# Reading a minibinder interface on a LytTR-type protein

The surface our binder covers is a mix of aromatic and aliphatic side chains, charged groups and exposed backbone. It belongs to an HTH LytTR-type domain-containing protein from an unclassified Winogradskyella, and the sequence shown may be one domain of it.

Target: MVLNKKITHKFKNTITLKGDNKLDVLKILPEDLVCISSADNYIEVNYLIQDKLHKKLLRNTLKGIQNELPYLLKVHRSHLINPSHFKEWNGSSSIILTEIKVPVSKNYKAALLEVI

Starting binder, 76 residues: DESMLLEFFTGAALFMIRRLSVEEIENDRTKEELFARLERILRYFVGGDEEEFRRRRRELRRAFDELWREAREAAQ

Predicted structure:
């Protein structure tokens, strides 16, 4: 890794992801968000702390998250990704991001191909 | 929101740069390849408004060049 904590970041604003409880929050830098997956009434937020992958469950929806964070790309009905974390294809129906693999459904491939 | 877009893309640039090796940060081809990737993402989210895209790209280029310069200095 070339950079540590020495680079001046002009914009240090965190993003805030919330569940139903006001104490159920996650505040991270936008660049540390890797992807968000949904199951039932929960989302699993995959994010980095010091370049290591962490997960947090929040009671929320992918649609609610996209309304707050419009620069996430939907690649599957149950998955949003941060395109900057894309590393490579894993076969024809999944991709490898930072530390995690995510499926890509056929209907979402065209949009993904525009940004990788 | 202009502020949110710049923050998101500056964050994307920072993430991509901080994962480079010392050799890569010295390579101008690598620099332009990373910017091209950011530009494709920007194009996708801005869409077909050419005036907005060109303005946003200029803003992104300035921020990216500054981050790149700072990263090269930090690697020394």

All structures and binding effects here are computed, and only experiments could confirm them.

Binder helix 1 runs past the target's Phe11, Tyr71 and His85, helix 3 meets its Pro83 and Val115, and helix 4 lies beside its Ile7. Every substitution is in the binder, and each mutant is compared with the parent sequence, meaning the best design so far.

## p.Glu7Asn/p.Phe45Ala

Glu7 in helix 1 touches target Phe11 and hydrogen-bonds to Asn13, while Phe45 in helix 3 rests on target Pro70, Tyr71 and Leu72. What happens when both shrink?

Result: The mutant is predicted to bind better and becomes the parent sequence. Asn7 hydrogen-bonds to the target's Asn13 backbone and touches Pro30, while Ala45 keeps only Tyr71. Binder Arg40 also gains target Val115. Less bulk may let the helices settle differently, but neither substitution can be credited alone.

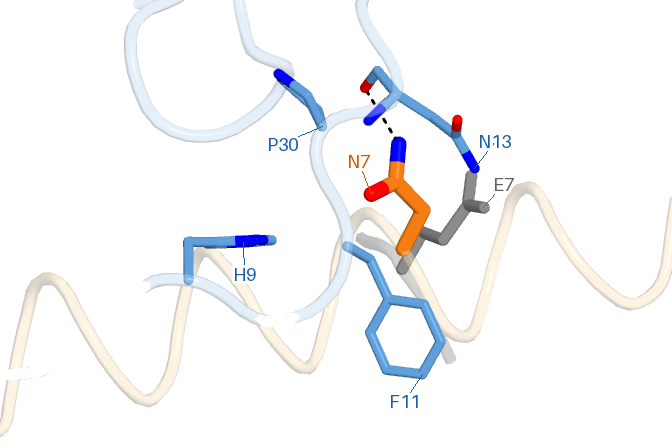
Position 7 in p.Glu7Asn near target Phe11, Asn13 and Pro30, with the old side chain gray, the new one orange and target residues blue. Dashes in these pictures mark polar contacts in a single prediction; the text counts only contacts that most of the models share.

## p.Phe8Arg/p.Arg37Glu

Phe8 in helix 1 lies against target Pro30, Tyr71 and Asn82, and Arg37 in helix 3 hydrogen-bonds to the target's Pro83 backbone. Can these sites take an added charge and a reversed one?

Result: The pair ranks far worse, with no reliable binding arrangement. Arginine probably suits the largely nonpolar patch poorly, and glutamate cannot donate a hydrogen bond to a backbone carbonyl.

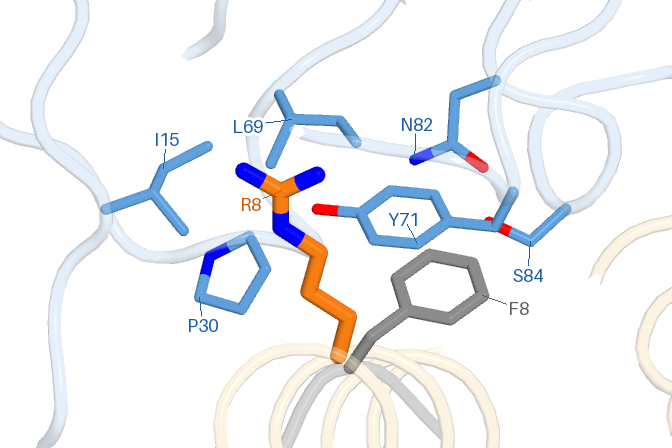
The p.Phe8Arg substitution, overlaid on the earlier pose, with target Pro30, Tyr71 and Asn82.

## p.Ser3Asp/p.Ala63Val

Neither Ser3, in the opening loop, nor Ala63, in helix 4, consistently touches the target. Can changing them matter?

Result: This mutant is superior by the score and is carried forward. The new residues make no lasting target contact either, so the contacts do not explain the gain.

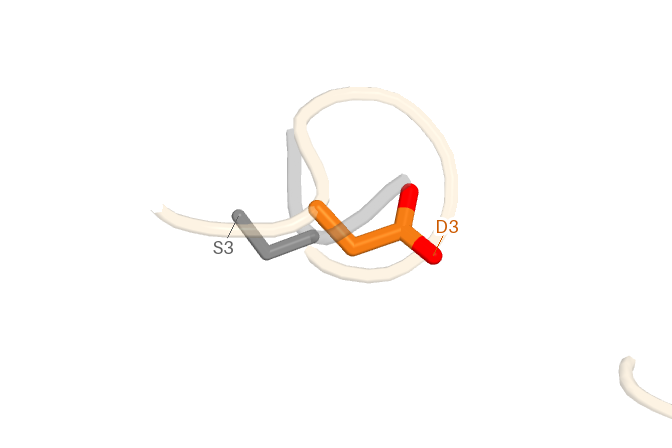
The p.Ser3Asp substitution, with no target residue near enough to draw.

## p.Ala71Met/p.Ala74Arg

In helix 4, Ala71 grazes target Leu3 and Ala74 grazes target Val2. What do longer side chains bring?

Result: Predicted binding is about the same, and the parent sequence stays. Both now rest on target Leu3, suggesting that extra contact at this chain end is worth little.

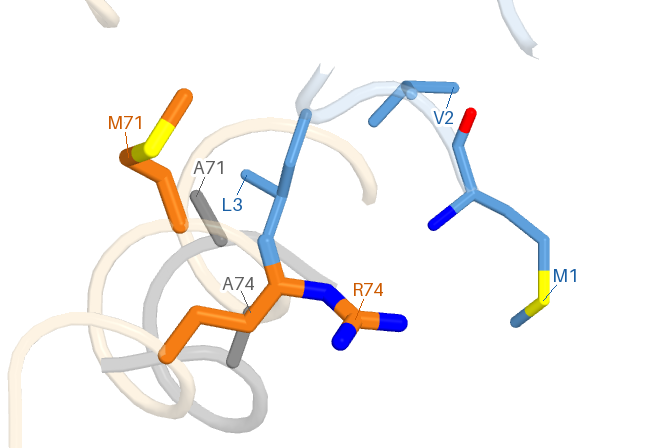
The p.Ala71Met/p.Ala74Arg substitutions beside target Met1, Val2 and Leu3.

## p.Ala12His/p.Ile17Gln

In helix 1, Ala12 brushes target Glu31 and Ser84, and Ile17 brushes target Leu3. How do polar replacements fare?

Result: They are predicted to impair binding greatly. His12 hydrogen-bonds to target Asn82 and Ser84, but Gln17 has no stable partner and binder Met16 loses target Ser84. The new bonds may not repay the cost of fitting a ring here.

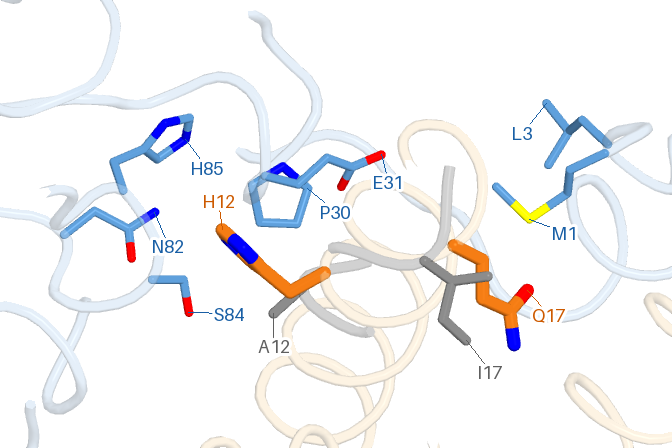
The p.Ala12His/p.Ile17Gln substitutions with target Leu3, Glu31, Asn82 and Ser84.

## p.Ala12Ile/p.Leu14His

Ala12 only skims target Glu31 and Ser84, while Leu14, also in helix 1, leans on target Ile7. What about a branched chain at the first and a ring at the second?

Result: The mutant ranks much worse. Ile12 reaches target Tyr71, and His14 touches Ile7 and Phe11. However, binder Met4 loses target Pro70 and Tyr71, and binder Asn7 loses its backbone hydrogen bond. Both enlargements of position 12 accompany large losses, hinting at limited room.

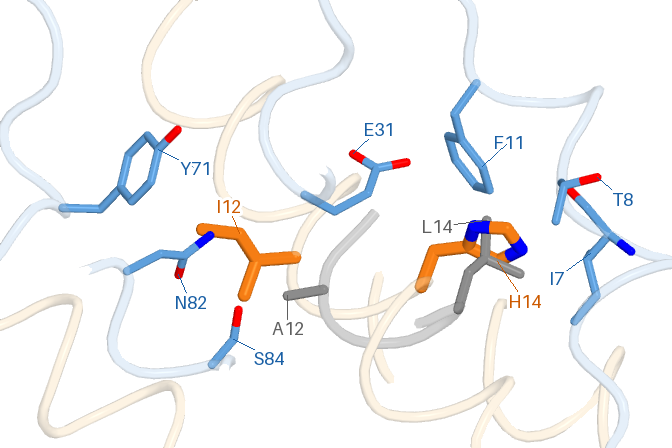
The p.Ala12Ile/p.Leu14His substitutions with target Ile7, Phe11 and Tyr71.

## p.Leu14Phe/p.Arg19Val

Leu14 contacts target Ile7, and Arg19 in helix 1 forms a salt bridge with target Asp51. How does a more hydrophobic pair do?

Result: It is far inferior by the score, and its placement is uncertain. Valine cannot form the salt bridge, and a rigid ring may fit position 14 badly.

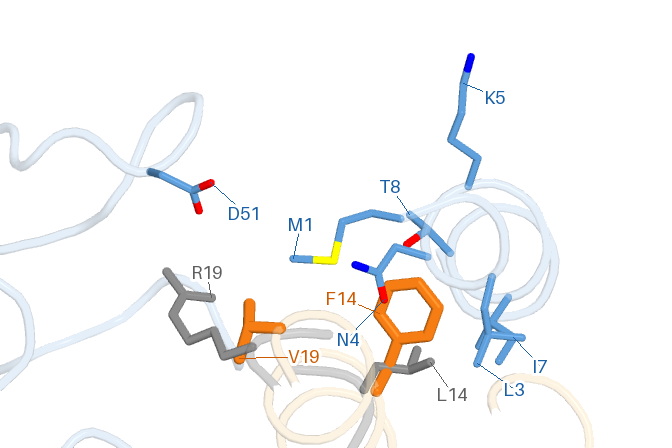
The p.Leu14Phe/p.Arg19Val substitutions, overlaid on the earlier pose, with target Ile7, Thr8 and Asp51.

## p.Glu2Val/p.Arg37Met

Glu2 in the opening loop hydrogen-bonds to target Asn13, and Arg37 to the target's Phe86 backbone. Can nonpolar side chains stand in?

Result: The mutant is predicted to bind far worse, and no dependable pose emerges. Methionine offers length but, like glutamate earlier, no hydrogen-bond donor. That points toward Arg37, although Val2 may contribute.

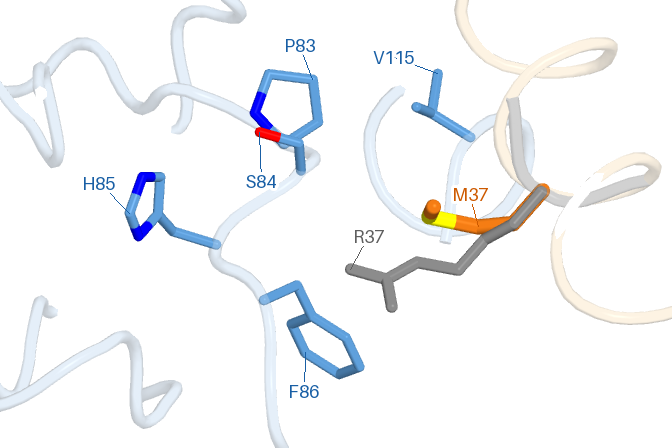
The p.Arg37Met substitution, overlaid on the earlier pose, near target Pro83, Ser84 and Phe86.

## p.Phe8Leu/p.Ala45Leu

Phe8 covers target Pro30, Tyr71 and Asn82, and Ala45 meets the same tyrosine. What if both become leucine?

Result: The ranking is much worse. Each leucine touches only target Tyr71, and binder Met4 loses its hold on target Pro70 and Tyr71. Reduced coverage from position 8 or crowding from position 45 could be responsible.

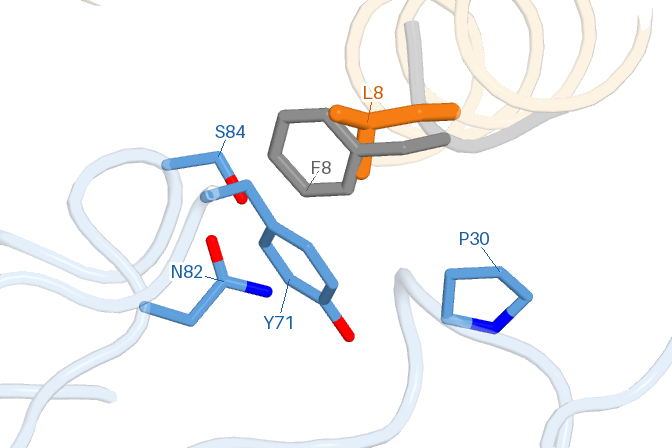
The p.Phe8Leu substitution with target Pro30, Tyr71 and Asn82.

## p.Arg19His/p.Tyr44Arg

Arg19 pairs with target Asp51. Tyr44 in helix 3 lies against target Tyr71, Leu73 and Val115, hydrogen-bonding to Gln66 and the Leu72 backbone. Are other polar residues equivalent?

Result: The substitutions are predicted to impair binding severely, leaving no trustworthy pose. Arginine probably cannot reproduce tyrosine's fit on this hydrophobic patch, and histidine, shorter and mostly neutral, makes a poor salt-bridge partner.

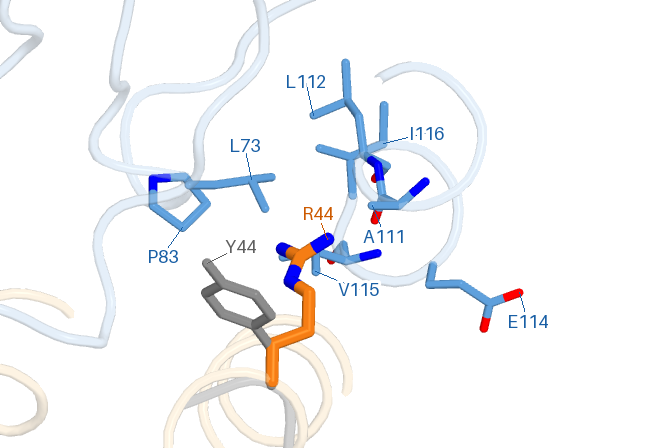
The p.Tyr44Arg substitution, overlaid on the earlier pose, with target Leu73, Pro83 and Val115.

## p.Phe15Glu/p.Leu67Met

Phe15 in helix 1 sits against target Glu31, Leu48 and His85, and Leu67 in helix 4 against target Ile7. What follows from an acid at one and a flexible chain at the other?

Result: This mutant is greatly inferior by the score and cannot be placed with confidence. A likely cause is that Glu15 gives up aromatic packing and brings negative charge toward target Glu31.

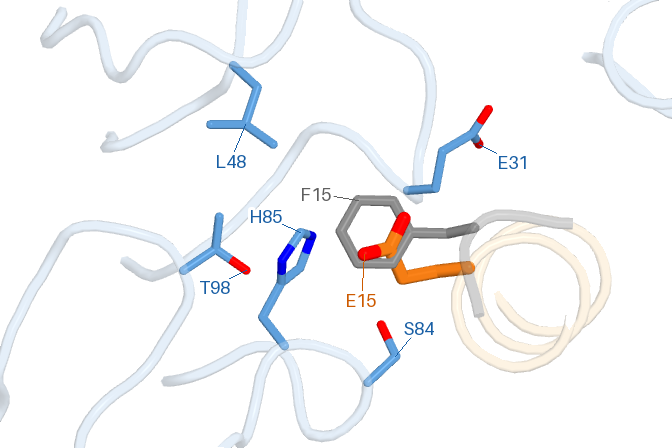
The p.Phe15Glu substitution with target Glu31, Leu48 and His85.

## p.Ala45Gly/p.Leu67Phe

Ala45 touches target Tyr71, and Leu67 touches target Ile7. Suppose the first shrinks and the second grows?

Result: The mutant ranks far worse and adopts a different pose. Gly45 has no consistent contact, and Phe67 hardly reaches target Ile7. Glycine may loosen helix 3, or the ring may displace helix 4.

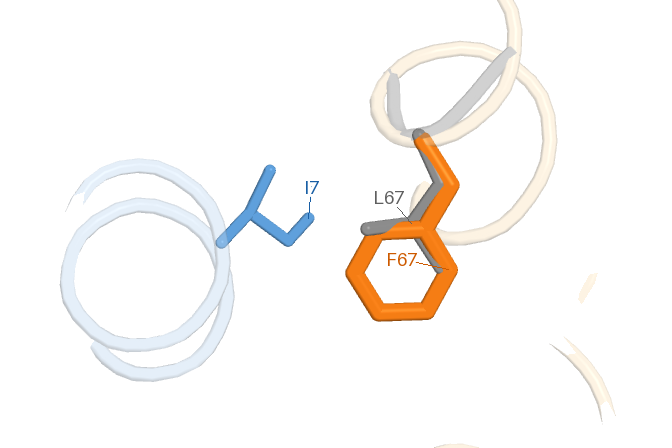
The p.Leu67Phe substitution near target Ile7, with the old binder overlaid on the new pose.

## p.Leu14Arg/p.Arg62Glu

Leu14 rests on target Ile7, while Arg62 in helix 4 has no regular target partner. What do a base at 14 and an acid at 62 do?

Result: The mutant is predicted to bind better and becomes the parent sequence. Arg14 hydrogen-bonds to the target backbone at Thr8, Lys10 and Phe11 and forms a salt bridge with Glu31, despite the nearby positive Lys12. Its long, flexible chain seems to reach partners that histidine and phenylalanine cannot. Glu62 makes no steady contact, though an indirect contribution remains possible.

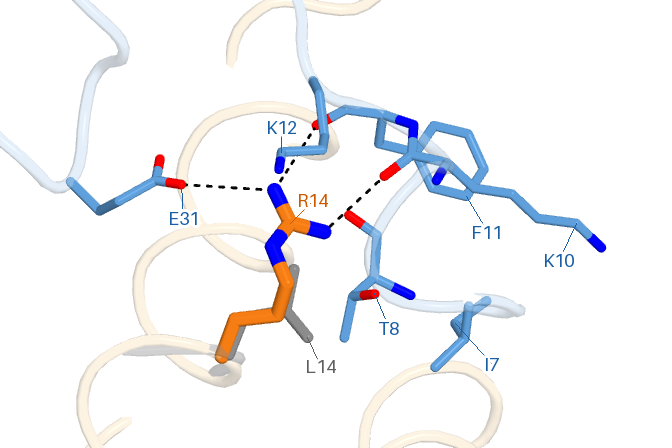
The p.Leu14Arg substitution with target Thr8, Lys10, Phe11, Lys12 and Glu31.

## p.Phe15Val/p.Met16Leu

Phe15 spans target Glu31, Leu48 and His85, and its neighbor Met16 touches target Ser84. Will more compact hydrophobic residues serve?

Result: The pair ranks worse. Val15 keeps target Glu31 and His85 but misses Leu48, and Leu16 only grazes Ser84. Binder Arg19 gains backbone hydrogen bonds, while binder Arg18 loses its salt bridge to target Asp51. Valine may be too short to fill the site.

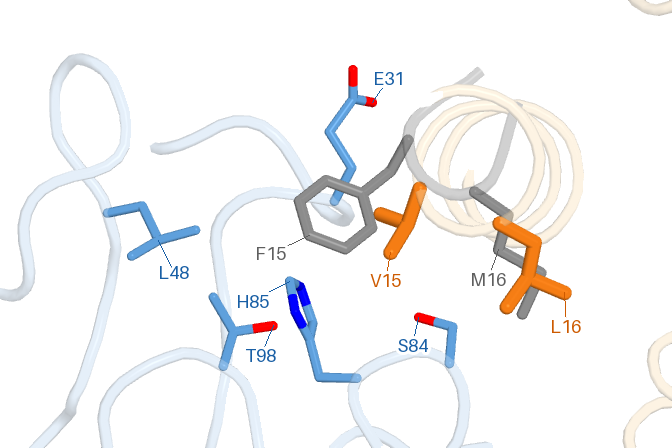
The p.Phe15Val/p.Met16Leu substitutions with target Glu31, Leu48, Ser84 and His85.

## p.Met16Leu/p.Arg54Glu

Met16 contacts target Ser84, whereas Arg54 in helix 4 has no lasting contact. What happens when Leu16 comes with this charge reversal?

Result: The score is essentially unchanged, so the parent sequence stays. Leu16 again just brushes target Ser84, and Glu54 finds no partner. This suggests that Val15 drives the previous mutant's loss.

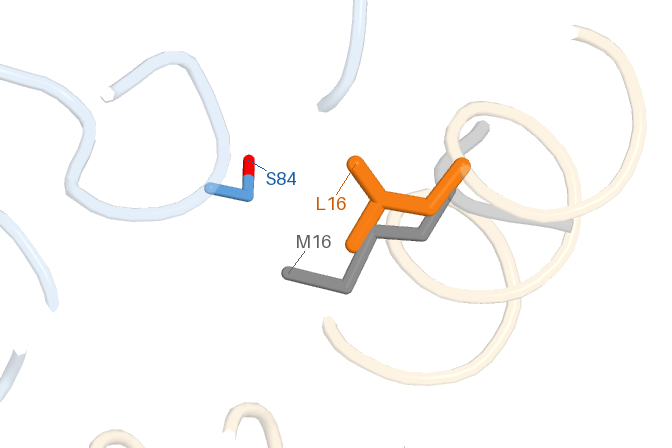
The p.Met16Leu substitution beside target Ser84.

## p.Phe8Ile/p.Glu73Lys

Phe8 meets target Pro30, Tyr71 and Asn82, while Glu73 in helix 4 has no steady partner. How do isoleucine and lysine compare?

Result: The mutant ranks about level and is not carried forward. Ile8 retains target Pro30 and Tyr71, and Lys73 remains unpaired. A ring appears optional at position 8, so the earlier leucine pair may suffer from losing target Pro30 or from bulk at position 45.

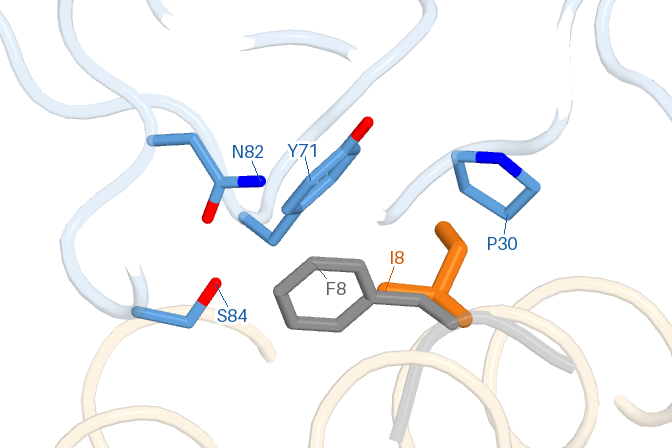
The p.Phe8Ile substitution with target Pro30, Tyr71 and Asn82.

## p.Glu2Tyr/p.Glu66Asp

In this parent sequence, Glu2 only brushes target Asn13, and Glu66 in helix 4 rests on target Ile7. What do a ring and a shorter acid change?

Result: Predicted binding hardly moves, and the parent sequence is kept. Tyr2 lies against target Asn13, while Asp66 loses Ile7. The effects may cancel, or both may be minor.

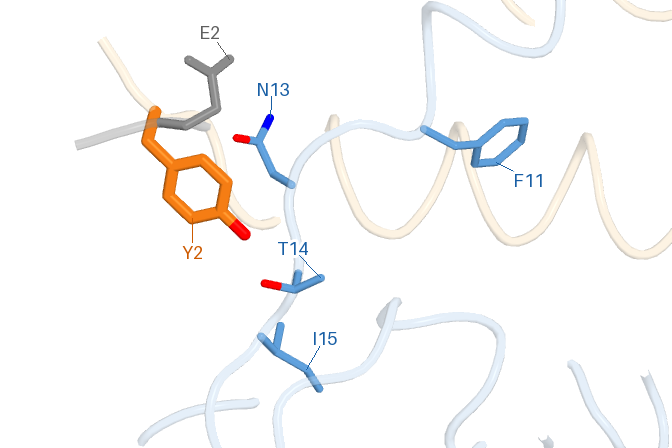
The p.Glu2Tyr substitution near target Phe11, Asn13 and Thr14.

## What this target asks of a binder

The best design carries p.Ser3Asp/p.Glu7Asn/p.Leu14Arg/p.Phe45Ala/p.Arg62Glu/p.Ala63Val. It ranks far better than the start, with a confidently predicted interface.

Final binder: DEDMLLNFFTGAARFMIRRLSVEEIENDRTKEELFARLERILRYAVGGDEEEFRRRRRELREVFDELWREAREAAQ

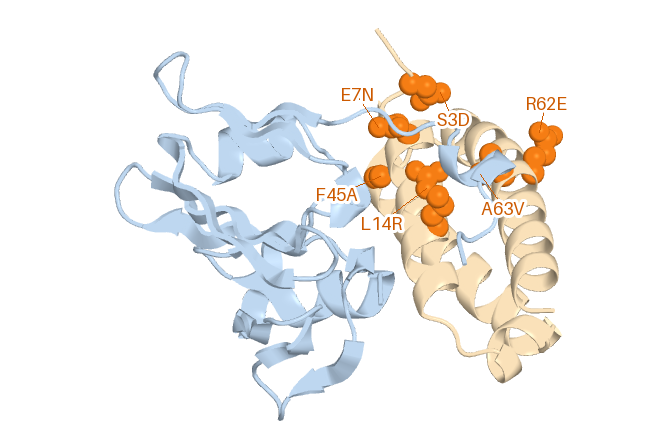
The final complex, with the target pale blue, the binder pale orange and side chains that differ from the start as orange spheres.

Because the substitutions come in pairs, the preferences at single positions are inferences. The predictions favor hydrophobic cover from the binder: phenylalanine or isoleucine at 8 on target Pro30 and Tyr71, Phe15 reaching target Leu48, Tyr44 on target Leu73 and Val115, and Leu67 on target Ile7. They favor small alanines at binder positions 12 and 45.

They also favor hydrogen-bond donors facing the target's backbone, namely binder Asn7, Arg14 and Arg37, with Arg14 also pairing with target Glu31. Both mutants lacking binder Arg19 rank far worse, although in the final model it sits near the target's positive Lys87 and Arg18 holds the salt bridge to Asp51.

The predictions weigh against charges at binder positions 8, 15 and 44, rings at 14, leucine or glycine at 45, and removing the donor at 37. Extra contact alone often brings no predicted gain.